# Binding the tail of a phage head-tail connector protein

A phenylalanine sits among lysines and arginines near the C-terminus of our target, a phage gp6-like head-tail connector protein. How does a 64-residue minibinder take hold of such a stretch, part greasy and part charged?

The target sequence: MDLAELKVRLGIPADDTSQDAKLQIDLADAISFVKEECNNSFVGPDGVESLPGPVKKGIALMIEIDRDSPKGVQSESIGGMSKTYTADDVRYKPALDFFRPYKKIRFKPLR

The starting binder: QSLEDTRDILDYIRYFLAIDGEDISSLSKKELEIYFDVLASYMRRGEGATIVEFGAAVRAYAAQ

Folding the sequences together gives this model.
């Protein structure tokens, strides 16, 4: 997944380069996070990284969540309802659900 | 040797079930045998699996 694809997923026009430097850093950080979270390099036998479509959706969603919401804010109720705040796990849950099927378990060999 | 392998396989089954909040008692005897055979095959090949890969392998085995 590259910057051009990320911008399409975020709805940012290709000719709007005003945020490219930040988005490139955010993308690199998100890919690194996913590899660690999944214990998976996503590198095939040809040595080429290939992220599954759902993983790309989760990365874009995680970056979108960061852009739209302050870290640590879960929800805010109006009127008589209480305010609630979420840890990062709940804040990113929709994105983490996309990554979960691609977590790799390394099995011990038969003895 | 097979007792150690059996324990490892059961631990892996518990891991995959726990993702959906289930335990080994939720499986029929036939389902447990399928999980066991699929995992033993991965372990014999010296491989790992994602949840997606393991699920697909279980479904393929069950369809035979």
């Amino acid at each position: 997944m590259d910057l051009a694809e990320l911008k399409v997923r975020l709805g940012i026009p290709a000719d709007d380069t005003s945020q490219d430097a930040k988005l490139q850093i955010d993308l690199a950080d998100a890919i690194s996070f996913v590899k660690e979270e999944c214990n998976n390099s996503f590198v095939g036998p040809d040595g080429v990284e290939s992220l599954p479509g759902p993983v790309k959706k989760g990365i874009a969603l995680m970056i979108e969540i960061d852009r739209d919401s302050p870290k640590g804010v879960q929800s805010e109720s109006i009127g008589g309802m209480s305010k609630t705040y979420t840890a990062d796990d709940v804040r990113y849950k929709p994105a983490l659900d996309f990554f979960r099927p691609y977590k790799k378990i390394r099995f011990k060999p038969l003895r | 040797q097979s007792l150690e392998d059996t324990r490892d396989i059961l631990d892996y089954i518990r891991y995959f079930l726990a993702i959906d909040g289930e335990d080994i008692s939720s499986l029929s005897k036939k389902e447990l045998e399928i999980y066991f055979d699929v995992l033993a095959s991965y372990m014999r090949r010296g491989e790992g699996a994602t949840i997606v890969e393991f699920g697909a392998a279980v479904r393929a085995y069950a369809a035979q």

All structures and binding effects here are computed estimates, and none has been tested by experiment.

That phenylalanine is Phe107. The site runs from a helical turn at Arg100 to Tyr102 through a loop ending at Arg111, so residues numbered 100 and above are the target's, and lower numbers are the binder's unless stated otherwise. Tyr12 and Phe16 of the binder's first helix surround Phe107, together with Leu39, Tyr42 and Met43 of the second. The loop leading into the third helix lies alongside Tyr102 to Phe107.

Each candidate is compared with the baseline, the best design so far.

## The binder's loop and the charged flanks

What does T50S, which removes one methyl group from the loop, do? The modelled interaction gets stronger, and this becomes the baseline. Thr50 rests against Tyr102, Lys103 and Lys104, while serine keeps only Tyr102 and Lys104. Tyr12 also loses touch with Ile105, as Ile19 and Ile51 do with Arg100. These losses do not explain the gain, though a smaller side chain may let the loop settle more easily.

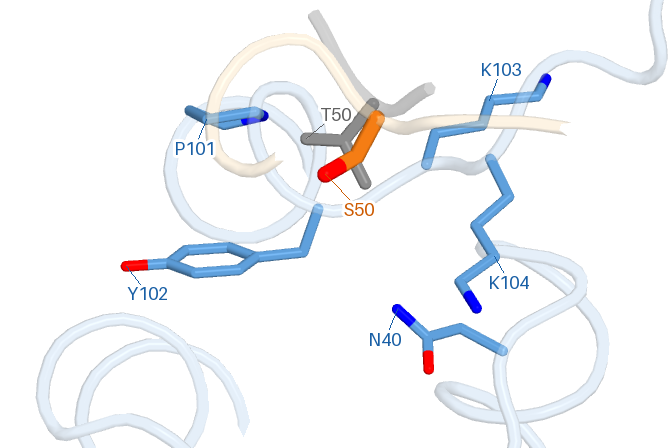
T50S, with the old side chain in gray, the new one in orange, and target residues including Tyr102, Lys103 and Lys104 in blue. These views use one predicted model apiece and draw its polar contacts as dashes; the text goes by what most predictions agree on, which may be fewer bonds.

And A49P, one position earlier? Predicted binding is much weaker, so alanine stays. Ala49 touches Phe107 and shares a backbone hydrogen bond with Ile105. The proline candidate has no reliable bound structure, so strain from its rigid ring is only a possible cause.

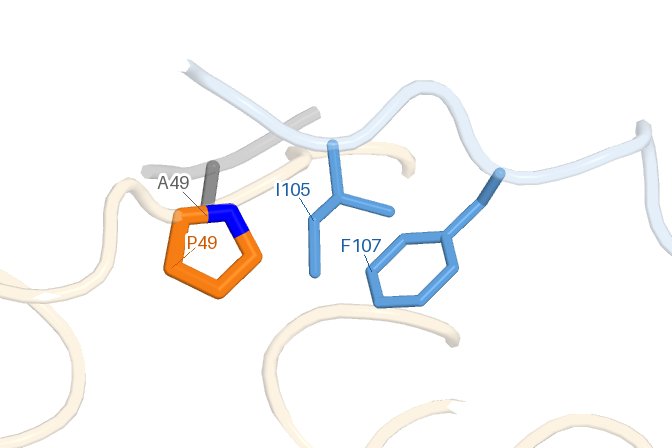
A49P beside target Ile105 and Phe107.

What about lengthening an acid in the first helix with D8E? It underperforms in silico and is dropped. In this baseline Asp8 forms a salt bridge with Lys108. Glutamate keeps that bridge and adds packing against the lysine, leaving the loss unexplained by the contacts.

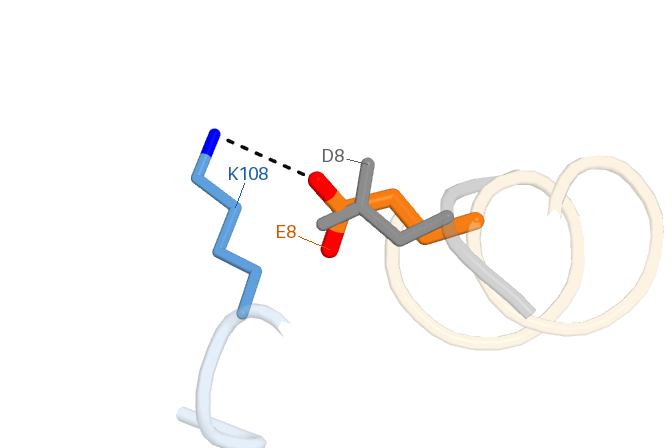
D8E beside target Lys108.

How does E53W fare in the third helix? It brings a large predicted loss and is set aside. Glu53 pairs with the positive charge of Lys104, whereas the tryptophan candidate cannot be placed on the target with confidence. The missing charge, the added bulk or both may be responsible.

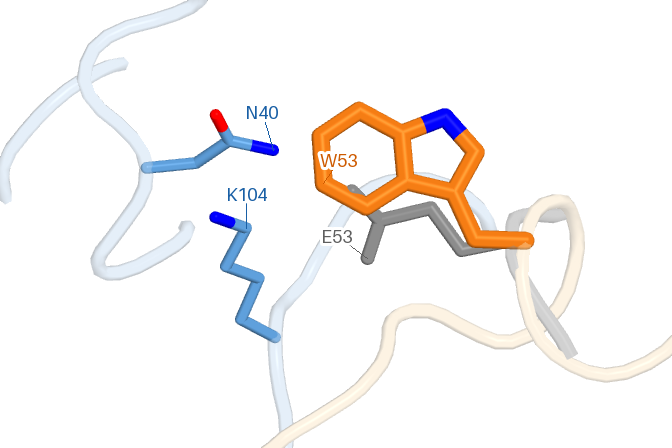
E53W with target Asn40 and Lys104.

What happens with E4L, near the start of the first helix? Predicted binding hardly changes, and Glu4 stays. Glutamate both lies against Arg111 and forms a salt bridge with it. Leucine keeps only the packing, which suggests that this particular charge pair contributes little.

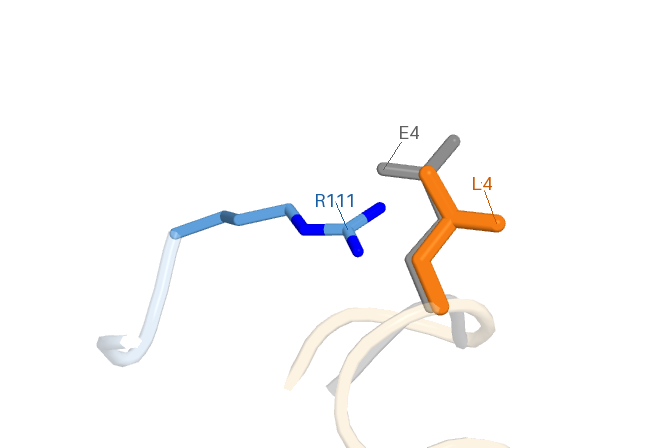
E4L beside target Arg111.

Suppose the loop's glycine gains a side chain, as in G48S? The candidate comes out about level in silico and is not adopted. Gly48 only grazes Ile105, Arg106 and Phe107, and serine extends that faint contact to Lys104. Elsewhere Asp5 gains a salt bridge with Arg111, without evident benefit.

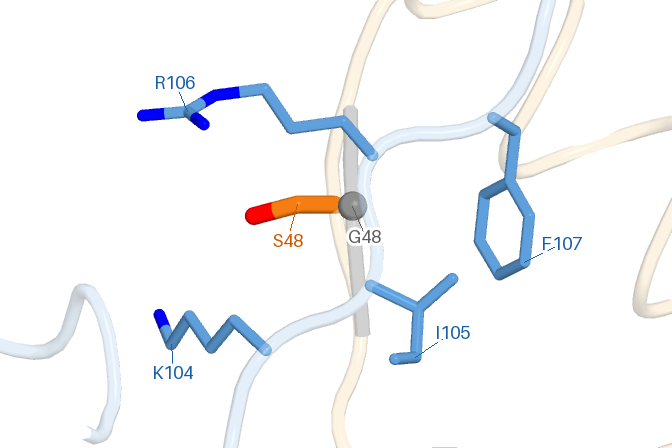
G48S with target Lys104, Ile105, Arg106 and Phe107.

## The second and third helices and the loop between them

What follows from I51A, at the start of the third helix? This candidate is predicted to bind better and becomes the baseline. Before the mutation, Ile51 leans on Pro101 but lacks the backbone hydrogen bond it had in the starting design. Ala51 makes both contacts. Perhaps removing the branched side chain lets the two backbones approach more comfortably.

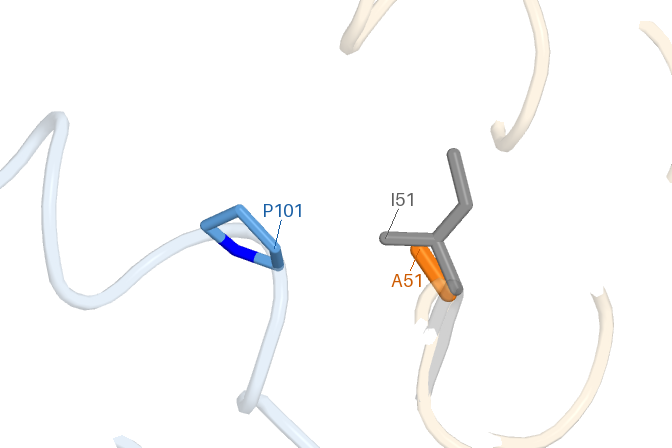
I51A beside target Pro101.

How does the pair A40L/G48S compare? It outperforms the baseline in silico, and both mutations are carried forward. In the second helix, Ala40 scarcely reaches Leu110, while the longer leucine packs against it, a natural match of two hydrophobic side chains. Ser48 again skims Lys104 through Phe107. Glu4 gains packing and a backbone hydrogen bond with Arg111, and Asp5 gains a salt bridge to it. Since G48S alone was neutral on an earlier baseline, Leu40 is a plausible contributor, but it is never tried alone and the gain belongs to the pair.

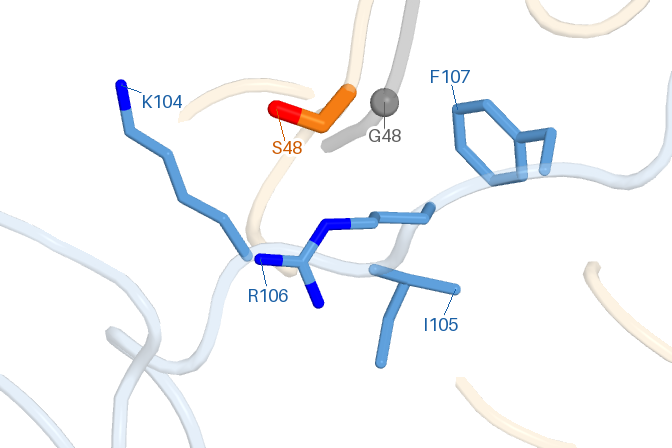
The G48S mutation of the pair, with target Lys104, Ile105, Arg106 and Phe107.

What does A49P do on this baseline? Predicted binding is about the same, and alanine is retained. Proline preserves the Phe107 contact and the backbone bond with Ile105, which it can accept through its carbonyl. Ser48 gains a hydrogen bond to the Ile105 backbone, while Tyr12, Tyr42 and Arg44 lose their contacts with Ile105, Phe107 and Leu110 respectively. The same mutation was very costly before, so its effect appears to depend on the surrounding sequence.

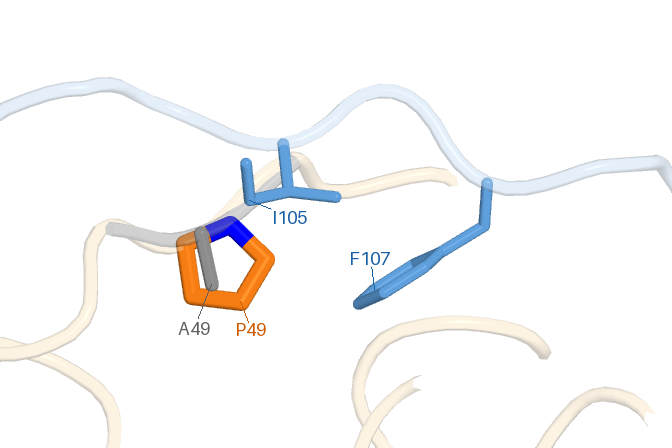
A49P with target Ile105 and Phe107.

What about reversing a charge in the second helix with E33R? The modelled interaction is essentially unchanged, and so the baseline stands. Neither glutamate nor arginine makes a lasting contact with the target here, which probably explains the indifference.

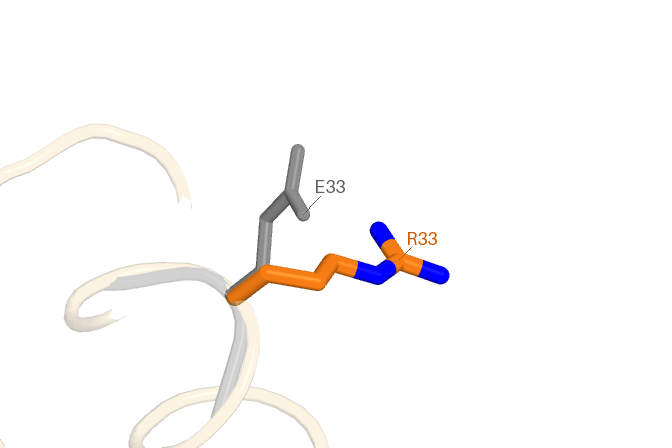
E33R, with no target residue near enough to be drawn.

Back in the loop, what does S50A do? Predicted binding becomes far weaker, and serine stays. Ser50 sits against Tyr102 and Lys104, but with alanine no dependable complex emerges. The side chains differ only by a hydroxyl, so that group may help organize the loop or its polar surroundings, although no specific hydrogen bond from it to the target is identified.

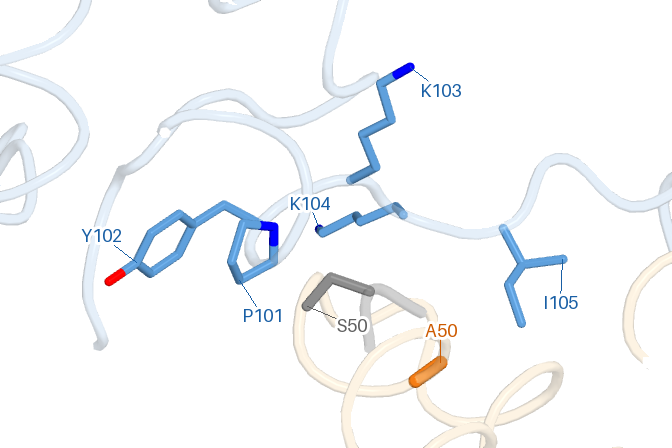
S50A with target residues Pro101 through Ile105.

## The first helix and the loop along the target's tail

How does Y12V behave, in the middle of the first helix? It underperforms badly in silico and is discarded. Tyr12 covers Ile105 and Phe107 and hydrogen bonds to the backbone of Lys108. Valine keeps only the Phe107 contact, and the bridge from Asp8 to Lys108 disappears too. A short hydrophobic side chain seems unable to span this stretch.

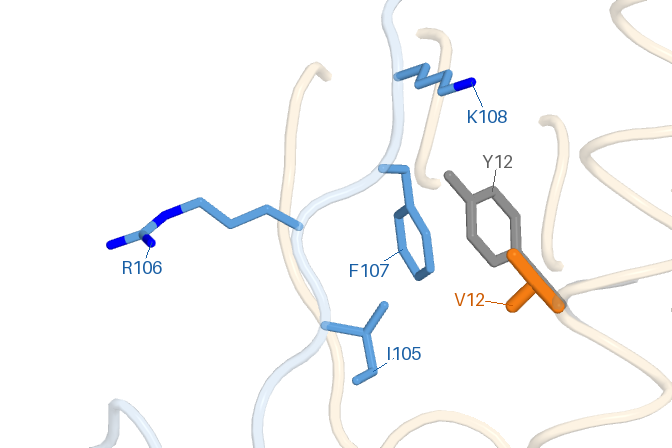
Y12V with target Ile105, Arg106, Phe107 and Lys108.

And E4L, on the present baseline? Once more there is no clear predicted gain or loss, and Glu4 remains. Both residues lie against Arg111 and hydrogen bond to it through their own backbone, and neither contact requires an acid.

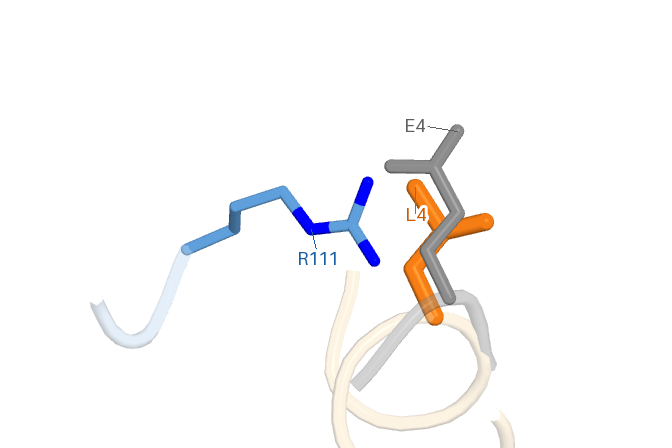
E4L with target Arg111.

What if the loop carries a longer side chain, with S50M? The result is a large predicted loss, so Ser50 is kept. Where serine nestles against Tyr102 and Lys104, methionine yields no trustworthy bound arrangement. Taken together, the four residues seen here suggest a preference for a small side chain bearing a hydroxyl, with serine ahead of threonine.

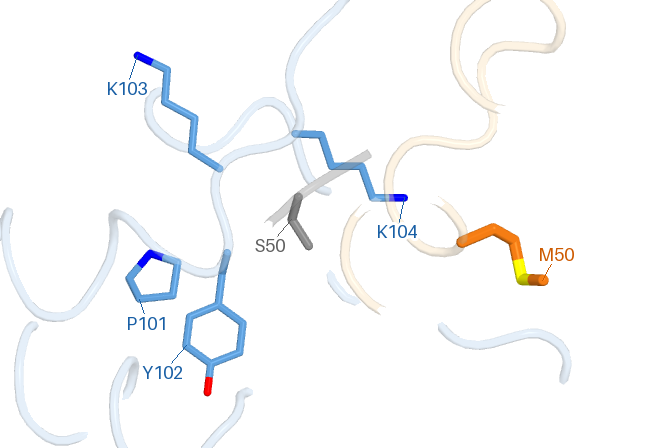
S50M laid onto the earlier design's pose, with target Pro101, Tyr102, Lys103 and Lys104.

What does Y12F, which keeps the ring and removes the hydroxyl, tell us? It is predicted to bind worse and is not kept. Phenylalanine still covers Ile105 and Phe107 but cannot hydrogen bond to the Lys108 backbone, and Glu4 loses its backbone bond to Arg111. The loss is smaller than with valine, suggesting that ring and hydroxyl each contribute.

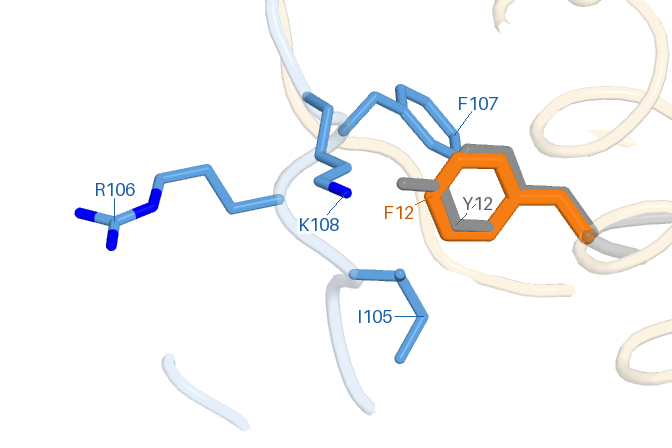
Y12F with target Ile105, Arg106, Phe107 and Lys108.

How about neutralizing an acid in the first helix with D5N? Predicted binding holds roughly steady, and Asp5 stays. Asparagine retains the contact with Leu110 and the hydrogen bond to the Arg111 backbone. It gives up the salt bridge and packing with Arg111, and Glu4's backbone bond goes as well, so those interactions appear dispensable.

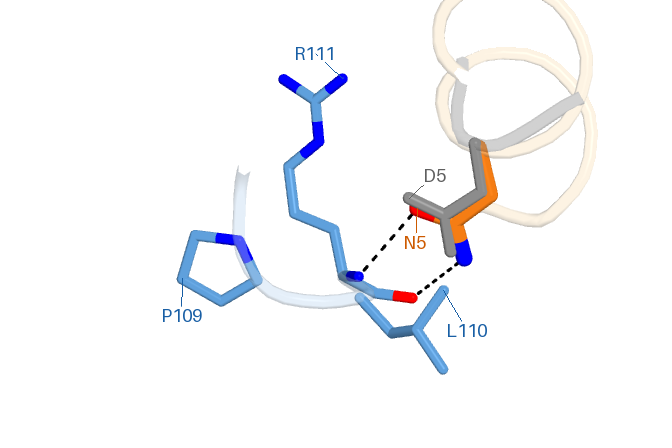
D5N with target Pro109, Leu110 and Arg111.

## The edges of the site

At the far end of the first helix, what does I19W do? The modelled interaction gets much weaker, and isoleucine remains. Both side chains touch Arg100 and Pro101, so the contacts alone do not account for this. The broad indole ring may fit poorly against the target's helical turn.

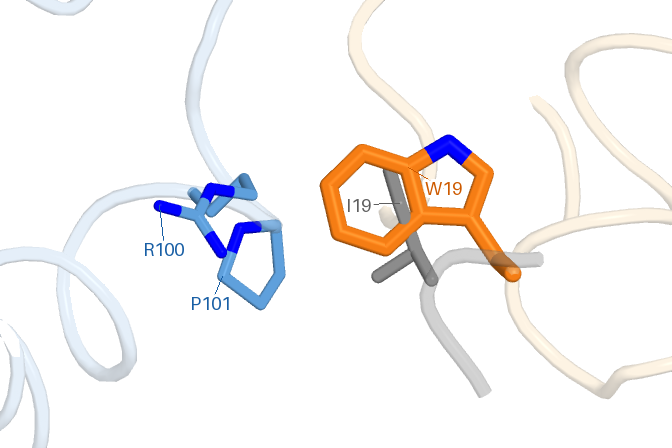
I19W beside target Arg100 and Pro101.

What comes of S48N in the loop? It performs about like the baseline in silico and is not adopted. Serine's glancing contacts with Lys104 through Phe107 give way to firmer packing on Lys104 alone. This position appears to tolerate several small residues.

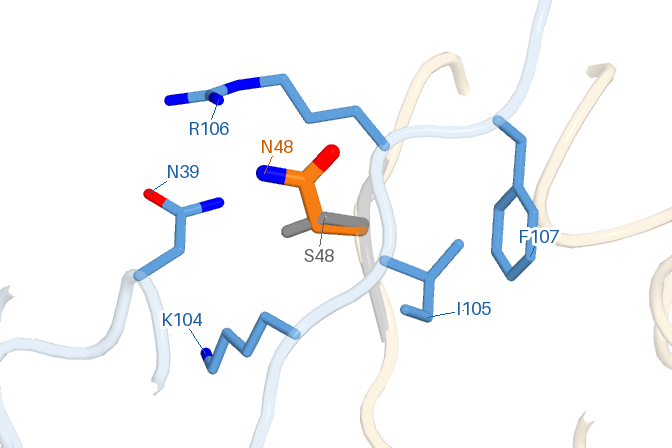
S48N with target Asn39 and target residues Lys104 through Phe107.

And D5P/R44K, with one mutation in each of the first two helices? The pair is predicted to bind worse and is dropped. Lys44 touches Leu110 just as arginine does, but Pro5 keeps none of aspartate's contacts with Leu110 and Arg111. Glu4 also loses its hold on Arg111, and Asp8 its salt bridge to that residue. The pattern points toward position 5, where proline offers no hydrogen-bonding side chain, but neither mutation is tried alone.

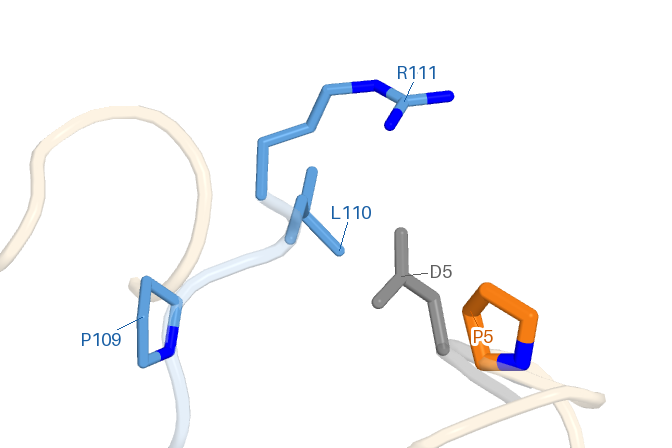
The D5P mutation of the pair, with target Pro109, Leu110 and Arg111.

## The whole interface

The best design carries A40L/G48S/T50S/I51A. It is predicted to bind far better than the starting binder, and its interface is modelled with confidence.

Its sequence: QSLEDTRDILDYIRYFLAIDGEDISSLSKKELEIYFDVLLSYMRRGESASAVEFGAAVRAYAAQ

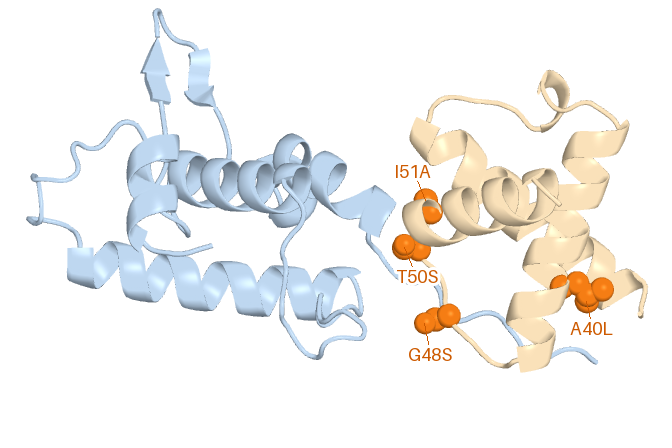
The final complex, with the target in pale blue, the binder in pale orange, and side chains that differ from the start as orange spheres.

So what does this target want? The predictions favor a hydrophobic cradle for Ile105, Phe107 and Leu110. Tyr12, Tyr15 and Phe16 supply aromatic surface on one side, with Leu39, Leu40, Tyr42 and Met43 on the other, although most of these are never varied. Position 12 does best as tyrosine, whose ring packs while its hydroxyl reaches the target's backbone.

They also favor small residues where the backbones meet: alanine at 49 bonded to Ile105, serine at 50, and alanine at 51, which joins Val52 in bonding to Pro101. Among the acids, glutamate at 53 facing Lys104 and aspartate at 8 facing Lys108 and Arg111 are worth keeping. Charge matters little at 4, 5 and 33, though position 5 appears to benefit from a side chain that can hydrogen bond.

The predictions argue against tryptophan at 19 or 53, against losing the hydroxyl at 12 or 50, and against lengthening the acid at 8. Proline deserves caution, since it is at best neutral at 49 and is part of a predicted loss at 5.